A surface that mixes long, positively charged side chains with acidic residues and exposed aromatic rings posed an awkward problem for an antibody: it had to cover the nonpolar parts without burying any charge unpaired. The surface here was a largely helical patch on L-rhamnose mutarotase from Bacillales, and the binder was an Fv. All structures and binding effects described were predicted by computation, and none was measured at the bench.

Target sequence: MARYIFLMNCKPGFEEEYKKRHKAVHPEMLKALKEVGISNYSIFMDGTKLYAYLEVDDFHRAMADLEKHPANRRWQKFMSDILEQENGGPKMTLIPEEVFHLD

Starting Fv: VH: EVQLVQSGAEVKKPGESLKISCKGSGYTSAYTQTGWVRQMPGKGLEWMGIIFPETSGKRYSPSFQGQVTISADKSITTAYLQWSSLKASDTAMYYCARIDLDGDRERIHWGQGTLVTVSS VL: DIVMTQTPLSSPVTLGQPASISCRSSQSLVNYFADMSLYWLQQRPGQPPRLLIYEASNRDSGVPDRFSGSGAGTDFTLKISRVEAEDVGVYYCMQDFQNTWTFGGGTKVEIK

This is the structural model for those sequences.
Amino acid sequence: MARYIFLMNCKPGFEEEYKKRHKAVHPEMLKALKEVGISNYSIFMDGTKLYAYLEVDDFHRAMADLEKHPANRRWQKFMSDILEQENGGPKMTLIPEEVFHLD
Amino acid sequence: EVQLVQSGAEVKKPGESLKISCKGSGYTSAYTQTGWVRQMPGKGLEWMGIIFPETSGKRYSPSFQGQVTISADKSITTAYLQWSSLKASDTAMYYCARIDLDGDRERIHWGQGTLVTVSS
Amino acid sequence: DIVMTQTPLSSPVTLGQPASISCRSSQSLVNYFADMSLYWLQQRPGQPPRLLIYEASNRDSGVPDRFSGSGAGTDFTLKISRVEAEDVGVYYCMQDFQNTWTFGGGTKVEIK
Repeated sequence: MARYIFLMNCKPGFEEEYKKRHKAVHPEMLKALKEVGISNYSIFMDGTKLYAYLEVDDFHRAMADLEKHPANRRWQKFMSDILEQENGGPKMTLIPEEVFHLD
Repeated sequence: EVQLVQSGAEVKKPGESLKISCKGSGYTSAYTQTGWVRQMPGKGLEWMGIIFPETSGKRYSPSFQGQVTISADKSITTAYLQWSSLKASDTAMYYCARIDLDGDRERIHWGQGTLVTVSS
Repeated sequence: DIVMTQTPLSSPVTLGQPASISCRSSQSLVNYFADMSLYWLQQRPGQPPRLLIYEASNRDSGVPDRFSGSGAGTDFTLKISRVEAEDVGVYYCMQDFQNTWTFGGGTKVEIK
């Protein structure tokens, strides 16, 4: 199980709305995340900056499967009004290297 | 089945306030949005704004921003549209509509409409 | 703001003949969300709007199979394969991208 972190940005002025929406994530979205093998998914917020951590065996395959998954497409459509967008989806920057881990 | 029942027709004079309601039932999703739509006599449909009852988040059409207030009371599953001072040009049919997420389907359900007549 | 341009404005049709209604958005309904943001509505005389097609191409429950939707991106089409008397009314496209709603101008379908 590999560990990944990526960055996103909430649009300015929507920080509280972002938090409220994540208290009621669509149940089918949560199921889709588990189906693609994602675990220990946490998102940390500092102002508009979002730091997303997750664990999965194959990150690129999981992202590719989610991209076409109906539950993820609906969640991303819903969130698209408050997340900064790039190329038709949320702007995401994958951090390329883990430099320390303690079991 | 999702049902939206709106308050009855209103006859008003310019300058009066008004609050109309849209009561929903039969929801299949905890997550929805409710919108208000104006239809002037003989004209098309115009979006006024939406509310997310769970978050109280709102969006207004630019044409209606500052002209009306949209609100909701989630304890009675009711959305409201409200004017502080009506104008004759507010004479129209007003619909509420709800986009409901049922599994992986997004469907829209419509209220029966509320006719508002504003005349001096 | 997204503008939905709907054509034709009026579609007088001989009973039993097809009708085709076009809807174009002023910008692409982002490729990832294009089909899931588009609805077709029917408004019969004196009635509220009624959902016909959701997600660009899916018929709602109880909608006859003579109604079909297609398209993606900026261009969408509603077709009625054989117009019946009960199909008289005004048809609207609608989009809900980014939690804002926009309607086309409407197309009046009538029997000539």

Numbering ran sequentially along each chain, with no antibody scheme applied. At the start, target Lys77 formed salt bridges with heavy-chain Glu106 and light-chain Asp96, and target Arg74 with light-chain Glu55. Heavy-chain Phe52 rested on target Phe78, while heavy-chain Arg59 and light-chain Asn99 held target Asp81.

In the heavy-chain p.Gly57Asn variant, predicted recognition of the target was poorer. This CDR-H2 glycine had only grazed target Glu17, and the variant could not be placed reliably. The loop may have needed glycine's small size or backbone freedom.

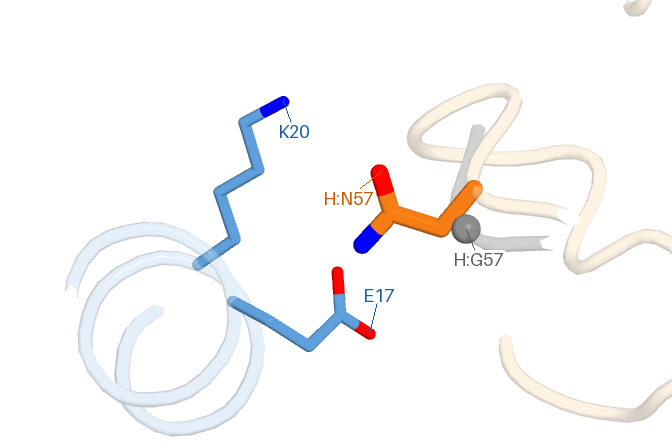
Heavy-chain p.Gly57Asn near target Glu17 and Lys20, with the old side chain gray, the new one orange and target residues blue. In every panel, a dashed line is a polar contact in that particular model; the text follows the consensus of the predictions, so the two can differ.

Light-chain p.Ser37Arg greatly weakened predicted binding to the target. The CDR-L1 serine had sat at the edge of target Lys77, and no dependable complex emerged with arginine. A long cation beside that lysine probably brought both crowding and repulsion.

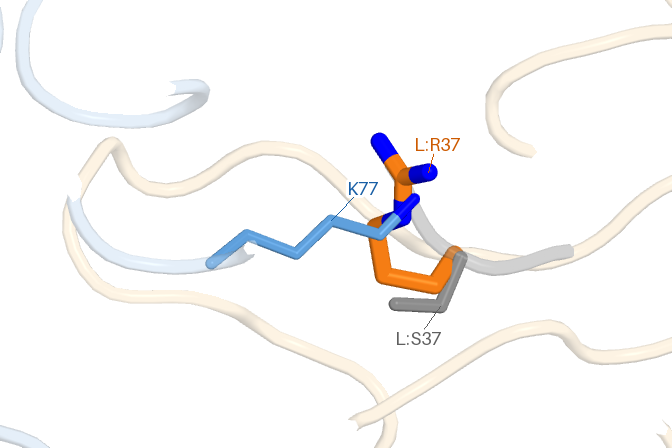
Light-chain p.Ser37Arg beside target Lys77.

Once heavy-chain p.Asp102Ser was made, modelled recognition of the target improved, and the substitution entered the parent sequence. Neither residue kept a lasting target contact at this CDR-H3 position, and heavy-chain Leu101 lost its packing against target Arg74, so the contacts did not explain the gain.

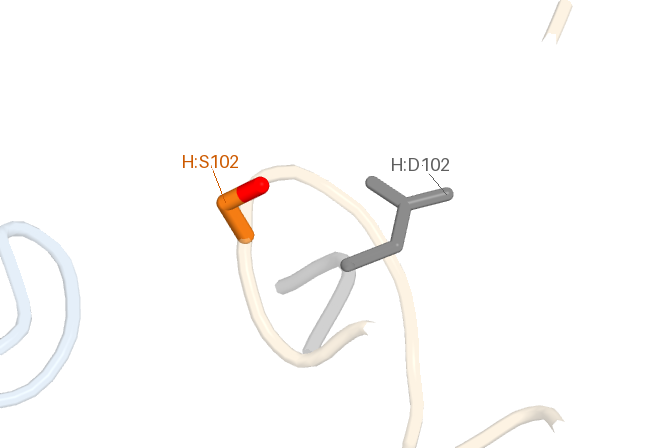
Heavy-chain p.Asp102Ser, with no target residue near enough to draw.

Predicted binding with light-chain p.Tyr32Arg and p.Ala34Asp improved, and both were kept. Light-chain Tyr32 had made a backbone hydrogen bond to target Arg73 and touched target Gly88. In a shifted pose, the arginine formed a salt bridge with target Glu67, lay along target Gly88 and Gly89, and bonded backbone to backbone with the first of those glycines. The new aspartate just reached target Arg73, where alanine had made no stable contact. The added charge pair plausibly outweighed the lost bridge between heavy-chain Arg59 and target Asp81, although neither substitution was tested alone.

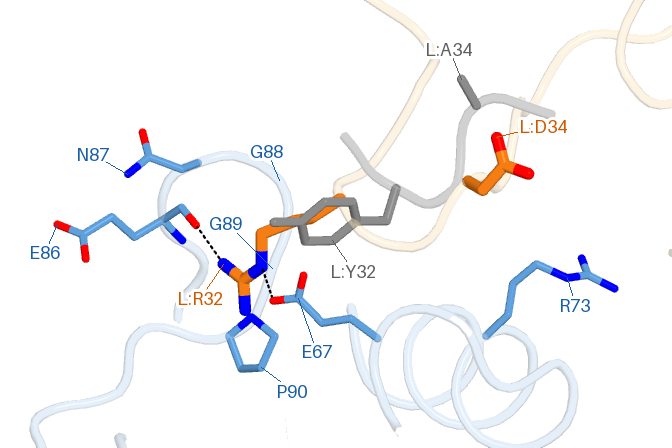
Light-chain p.Tyr32Arg and p.Ala34Asp with target Glu67, Arg73 and Glu86 through Pro90.

Next evaluated was heavy-chain p.Gly103Phe, and the result was predicted to be a far looser binder than the parent sequence. The glycine had skimmed target Arg74, while the variant had no trustworthy pose. Perhaps this part of CDR-H3 had no room for a ring.

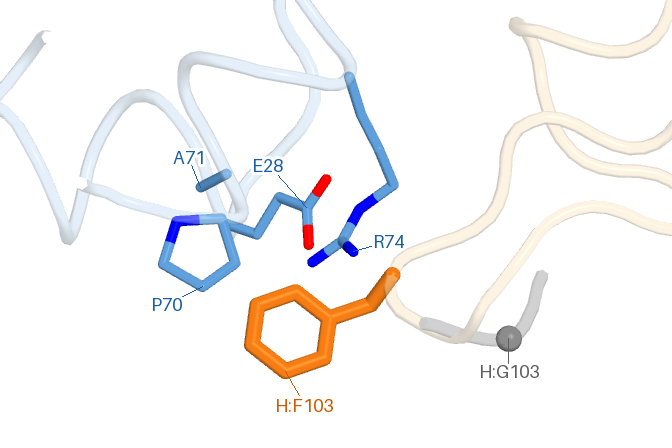
Heavy-chain p.Gly103Phe with target Glu28, Pro70, Ala71 and Arg74.

Edited by heavy-chain p.Leu101Arg, the binder was expected to bind the target much less strongly. The leucine had lightly touched target Arg74, and the arginine version found no convincing placement. Another positive charge near target Arg74 and Lys77 was a likely liability, as was losing a nonpolar side chain.

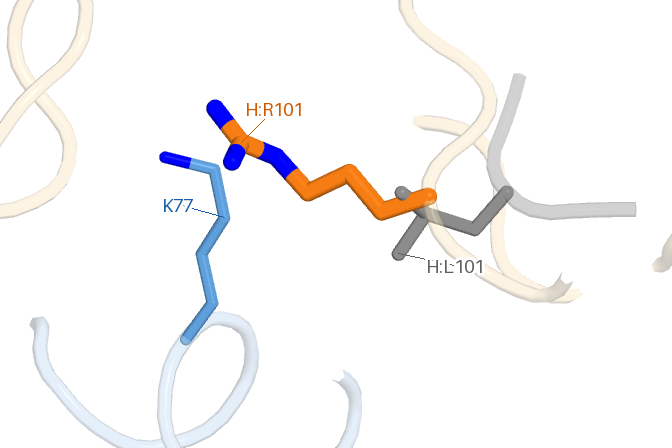
Heavy-chain p.Leu101Arg beside target Lys77.

In the variant with heavy-chain p.Ala30Ile and light-chain p.Phe33Tyr, computed recognition was better, and both joined the parent sequence. In CDR-H1, alanine had scarcely reached target Ala24 and Phe78, whereas isoleucine packed against both and against target Arg21. The tyrosine retained phenylalanine's contacts with target Glu67, Arg73, Gln76 and Pro90, but not Gly89. Fuller nonpolar packing was a reasonable explanation, though the credit could not be divided.

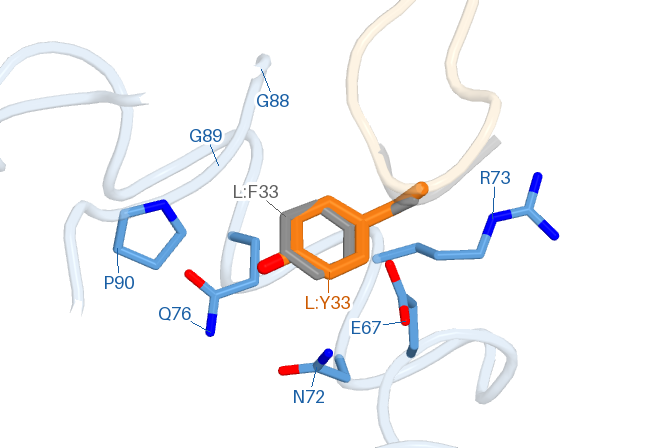
Light-chain p.Phe33Tyr among target Glu67, Arg73, Gln76 and Pro90.

Heavy-chain p.Tyr31Gly with light-chain p.Asp96Ile sharply weakened modelled binding. The tyrosine had nestled among target His26, Arg74, Trp75 and Phe78, while glycine offered only a backbone hydrogen bond to target Glu17. In CDR-L3, isoleucine gave up the salt bridge to target Lys77 and gained nothing lasting. Heavy-chain Ile30 and Phe52 also came off target Phe78. Either the missing ring or the missing charge could have been costly.

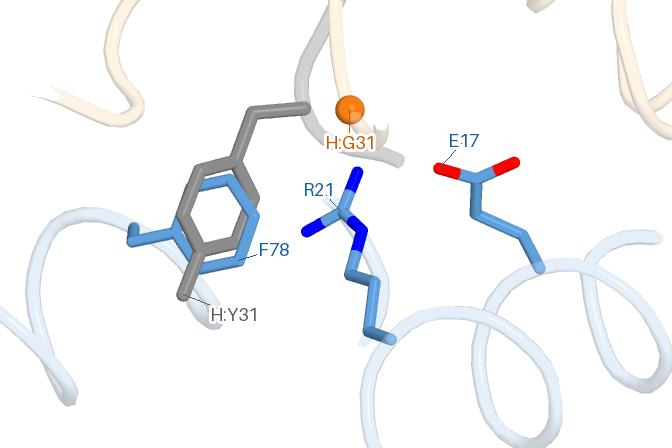
Heavy-chain p.Tyr31Gly with target Glu17, Arg21 and Phe78.

When heavy-chain p.Leu101Glu and light-chain p.Arg32Gln were made, predicted recognition deteriorated markedly. The glutamate lay against target Arg74 without a salt bridge, replacing leucine's packing on target Lys77. The glutamine preserved the backbone bond to target Gly88 but lost the charge pair with target Glu67. Heavy-chain Ile30 also lost its packing, suggesting that the disturbance had spread.

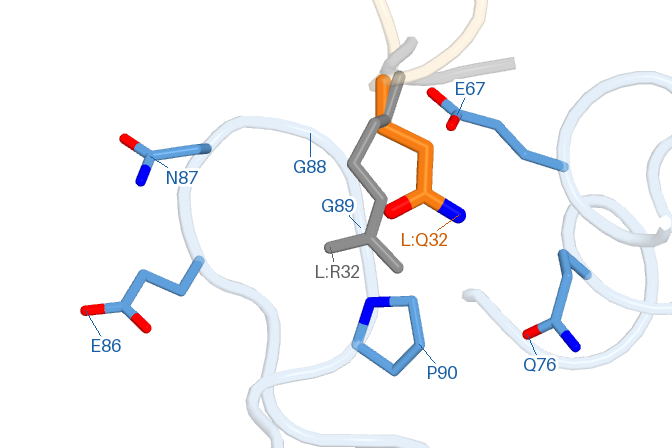
Light-chain p.Arg32Gln with target Glu67, Gln76 and Glu86 through Pro90.

Computed binding with heavy-chain p.Glu106Ile and light-chain p.Asn99Tyr worsened greatly. The glutamate had paired with target Lys77, and the CDR-L3 asparagine had hydrogen-bonded to target Asp81 and the backbone of target Phe78. Both sets of polar contacts were at stake, but with no reliable structure this variant alone could not show which mattered.

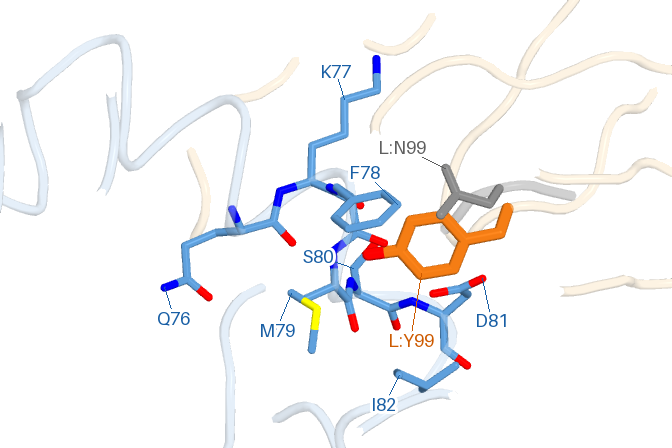
Light-chain p.Asn99Tyr along target Gln76 through Ile82.

Heavy-chain p.Arg105Ser and p.Glu106Ile were evaluated together, giving a looser predicted binder than the parent sequence. Serine removed a close approach of like charges with target Arg73 and merely brushed target Arg74. Isoleucine exchanged the bridge to target Lys77 for packing on target Arg74, which also paired with light-chain Glu55. These mixed changes gave no clear reason for the decline.

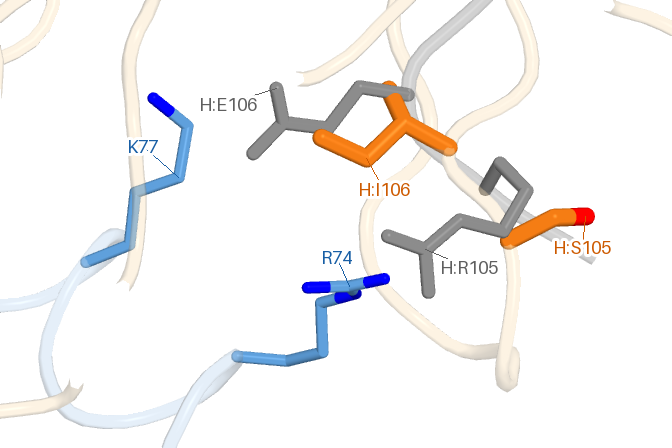
Heavy-chain p.Glu106Ile and p.Arg105Ser with target Arg74 and Lys77.

Carrying heavy-chain p.Tyr31Phe and light-chain p.Arg32Gly, the binder was predicted to bind less strongly. Phenylalanine kept the tyrosine's packing partners. Glycine kept the backbone bond to target Gly88 but surrendered arginine's packing and its salt bridge with target Glu67. That seemed the likelier cost, although the tyrosine hydroxyl may also have counted.

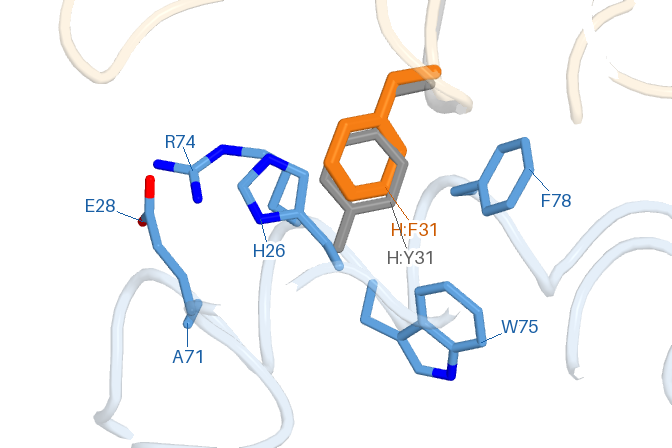
Heavy-chain p.Tyr31Phe among target His26, Arg74, Trp75 and Phe78.

In the heavy-chain p.Gly57Asn variant of the updated parent sequence, modelled recognition was far poorer. Glycine again lay just within reach of target Glu17, and asparagine again left the complex unresolved. The intervening substitutions had apparently made this position no more tolerant.

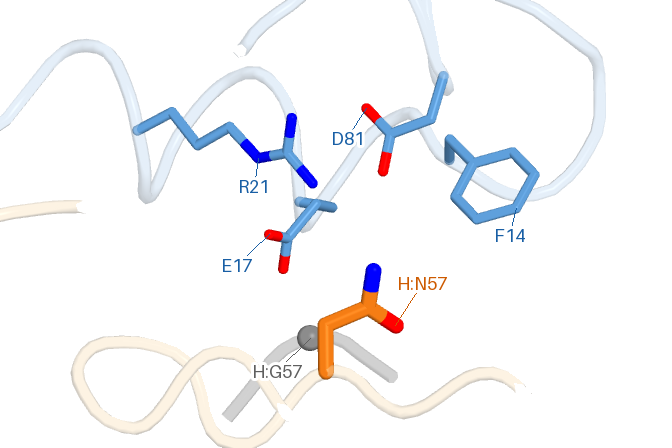
Heavy-chain p.Gly57Asn with target Phe14, Glu17, Arg21 and Asp81.

Heavy-chain p.Ile30Glu with p.Arg105Phe weakened predicted binding. Isoleucine had covered target Arg21, Ala24 and Phe78, but glutamate held on to nothing, as might be expected of a carboxylate facing largely nonpolar surface. Phenylalanine replaced the charge near target Arg73 and settled on target Arg74, while heavy-chain Tyr31 lost contact with that residue. The new packing apparently did not repay the losses.

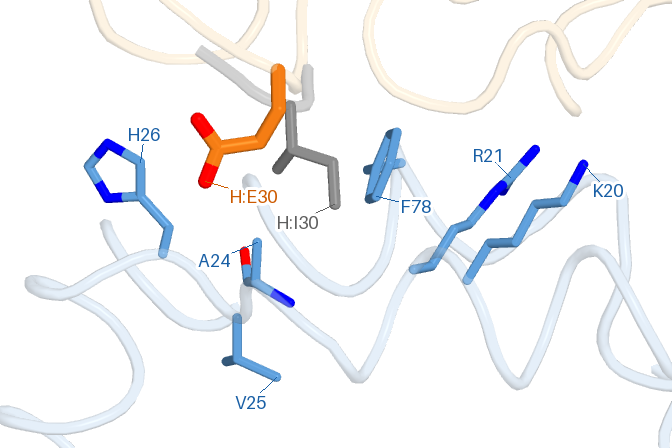
Heavy-chain p.Ile30Glu near target Arg21, Ala24, His26 and Phe78.

When heavy-chain p.Glu106Ile was made alone, predicted recognition improved, and it was carried forward. The bridge to target Lys77 gave way to packing on target Arg74, which also gained a salt bridge from light-chain Glu55 and a backbone hydrogen bond with heavy-chain Leu101. The glutamate was probably dispensable because light-chain Asp35 and Asp96 still served the lysine. Both earlier pairs containing this substitution had come from the same parent sequence, which pointed to light-chain p.Asn99Tyr and heavy-chain p.Arg105Ser as their harmful members.

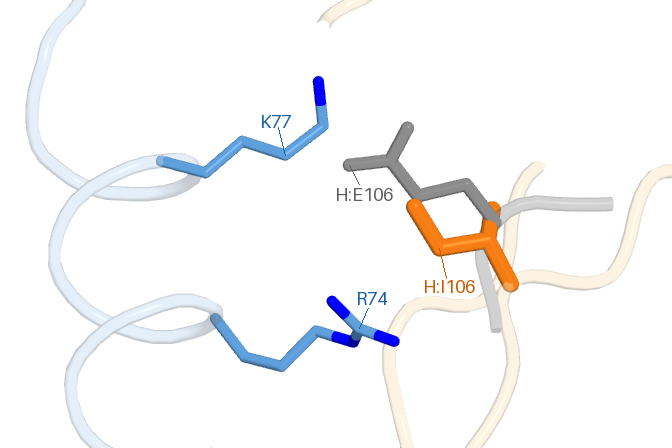
Heavy-chain p.Glu106Ile with target Arg74 and Lys77.

Modelled binding with heavy-chain p.Arg59Tyr and light-chain p.Asn31Leu worsened severely. The arginine had by then regained its salt bridge with target Asp81, and tyrosine reduced this to a hydrogen bond and packing while staying on target Phe14. The asparagine had grazed target Gly88, whereas leucine pressed on target Lys77 and Ser80, and light-chain Asp35 lost its bridge to that lysine. Added packing seemed a poor trade for those charge pairs.

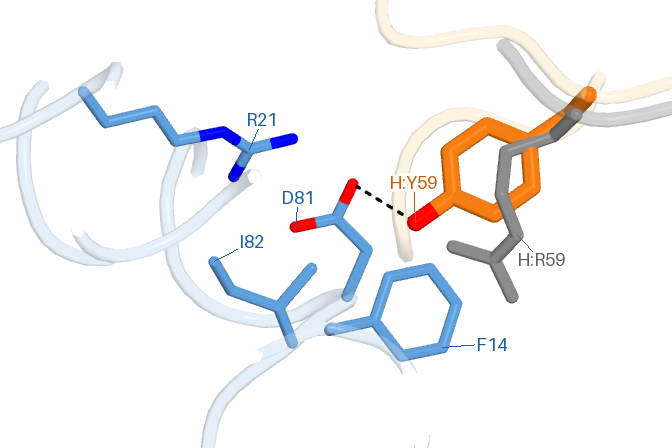
Heavy-chain p.Arg59Tyr with target Phe14, Arg21, Asp81 and Ile82.

Evaluation of heavy-chain p.Lys58Thr with p.Arg105His gave a much looser predicted binder than the parent sequence. Neither lysine nor threonine engaged the target steadily, and histidine, like arginine, only brushed target Arg74. Heavy-chain Arg59 came close to the like charge of target Arg21, but the contacts hardly accounted for so large a drop.

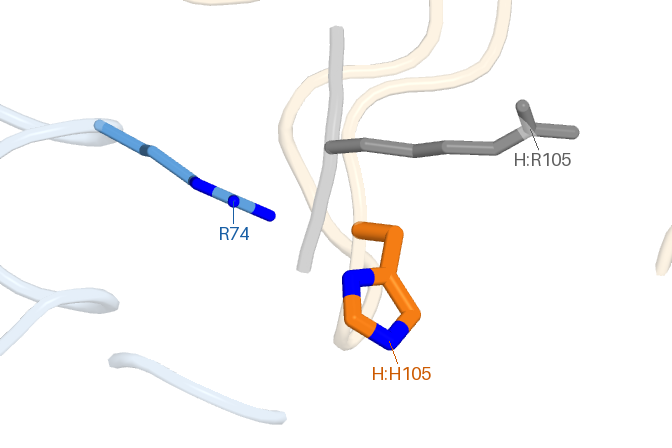
Heavy-chain p.Arg105His beside target Arg74.

With heavy-chain p.Gly57Asn introduced into this parent sequence, the binder was expected to bind far less strongly. Here asparagine packed against target Phe14, replacing glycine's faint contact with target Glu17. Nearby heavy-chain Thr55 lost its hydrogen bonds to target Glu17 and Lys20 and its packing on target Arg21, suggesting that the added side chain unseated CDR-H2.

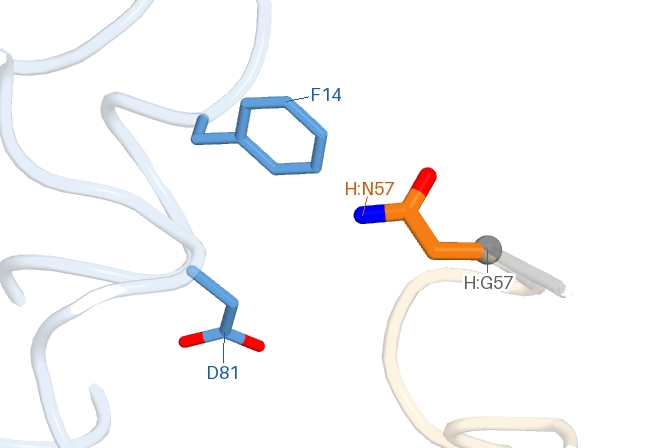
Heavy-chain p.Gly57Asn with target Phe14 and Asp81.

The best design overall carried heavy-chain p.Ala30Ile, p.Asp102Ser and p.Glu106Ile with light-chain p.Tyr32Arg, p.Phe33Tyr and p.Ala34Asp. Its predicted binding was far better than that of the starting Fv, and its interface was modelled with confidence.

Final Fv: VH: EVQLVQSGAEVKKPGESLKISCKGSGYTSIYTQTGWVRQMPGKGLEWMGIIFPETSGKRYSPSFQGQVTISADKSITTAYLQWSSLKASDTAMYYCARIDLSGDRIRIHWGQGTLVTVSS VL: DIVMTQTPLSSPVTLGQPASISCRSSQSLVNRYDDMSLYWLQQRPGQPPRLLIYEASNRDSGVPDRFSGSGAGTDFTLKISRVEAEDVGVYYCMQDFQNTWTFGGGTKVEIK

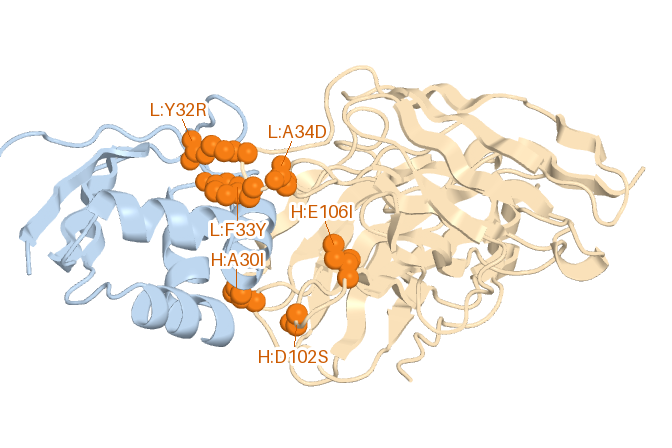
The whole final complex, with the target pale blue, the binder pale orange and side chains that differ from the start as orange spheres.

The predictions favored a binder built around target Arg74, Lys77, Phe78 and Asp81. The lysine was met by acids at light-chain Asp35 and Asp96 and a small hydrogen-bonding residue at light-chain Ser37. The arginine took both an acid, light-chain Glu55, and nonpolar cover from heavy-chain Ile106. Target Phe78 suited aliphatic and aromatic side chains, namely heavy-chain Ile30, Tyr31, Phe52 and Leu101, with heavy-chain Ser102 hydrogen-bonding to nearby target His26 in the final model. Target Asp81 was held by heavy-chain Arg59 and light-chain Asn99. Toward target Glu67 and the glycine-rich loop, the favored combination was a cation and a ring, light-chain Arg32 and Tyr33.

The predictions disfavored enlarging heavy-chain Gly57 or Gly103, at least with the residues tried, and placing arginine at light-chain position 37 or heavy-chain position 101. Paired substitutions also argued, less directly, against stripping the ring from heavy-chain Tyr31, putting an acid at heavy-chain position 30, or replacing light-chain Arg32, Asp96 or Asn99 or heavy-chain Arg59. Heavy-chain Arg105 likewise seemed best left alone, despite its slight contact with the target.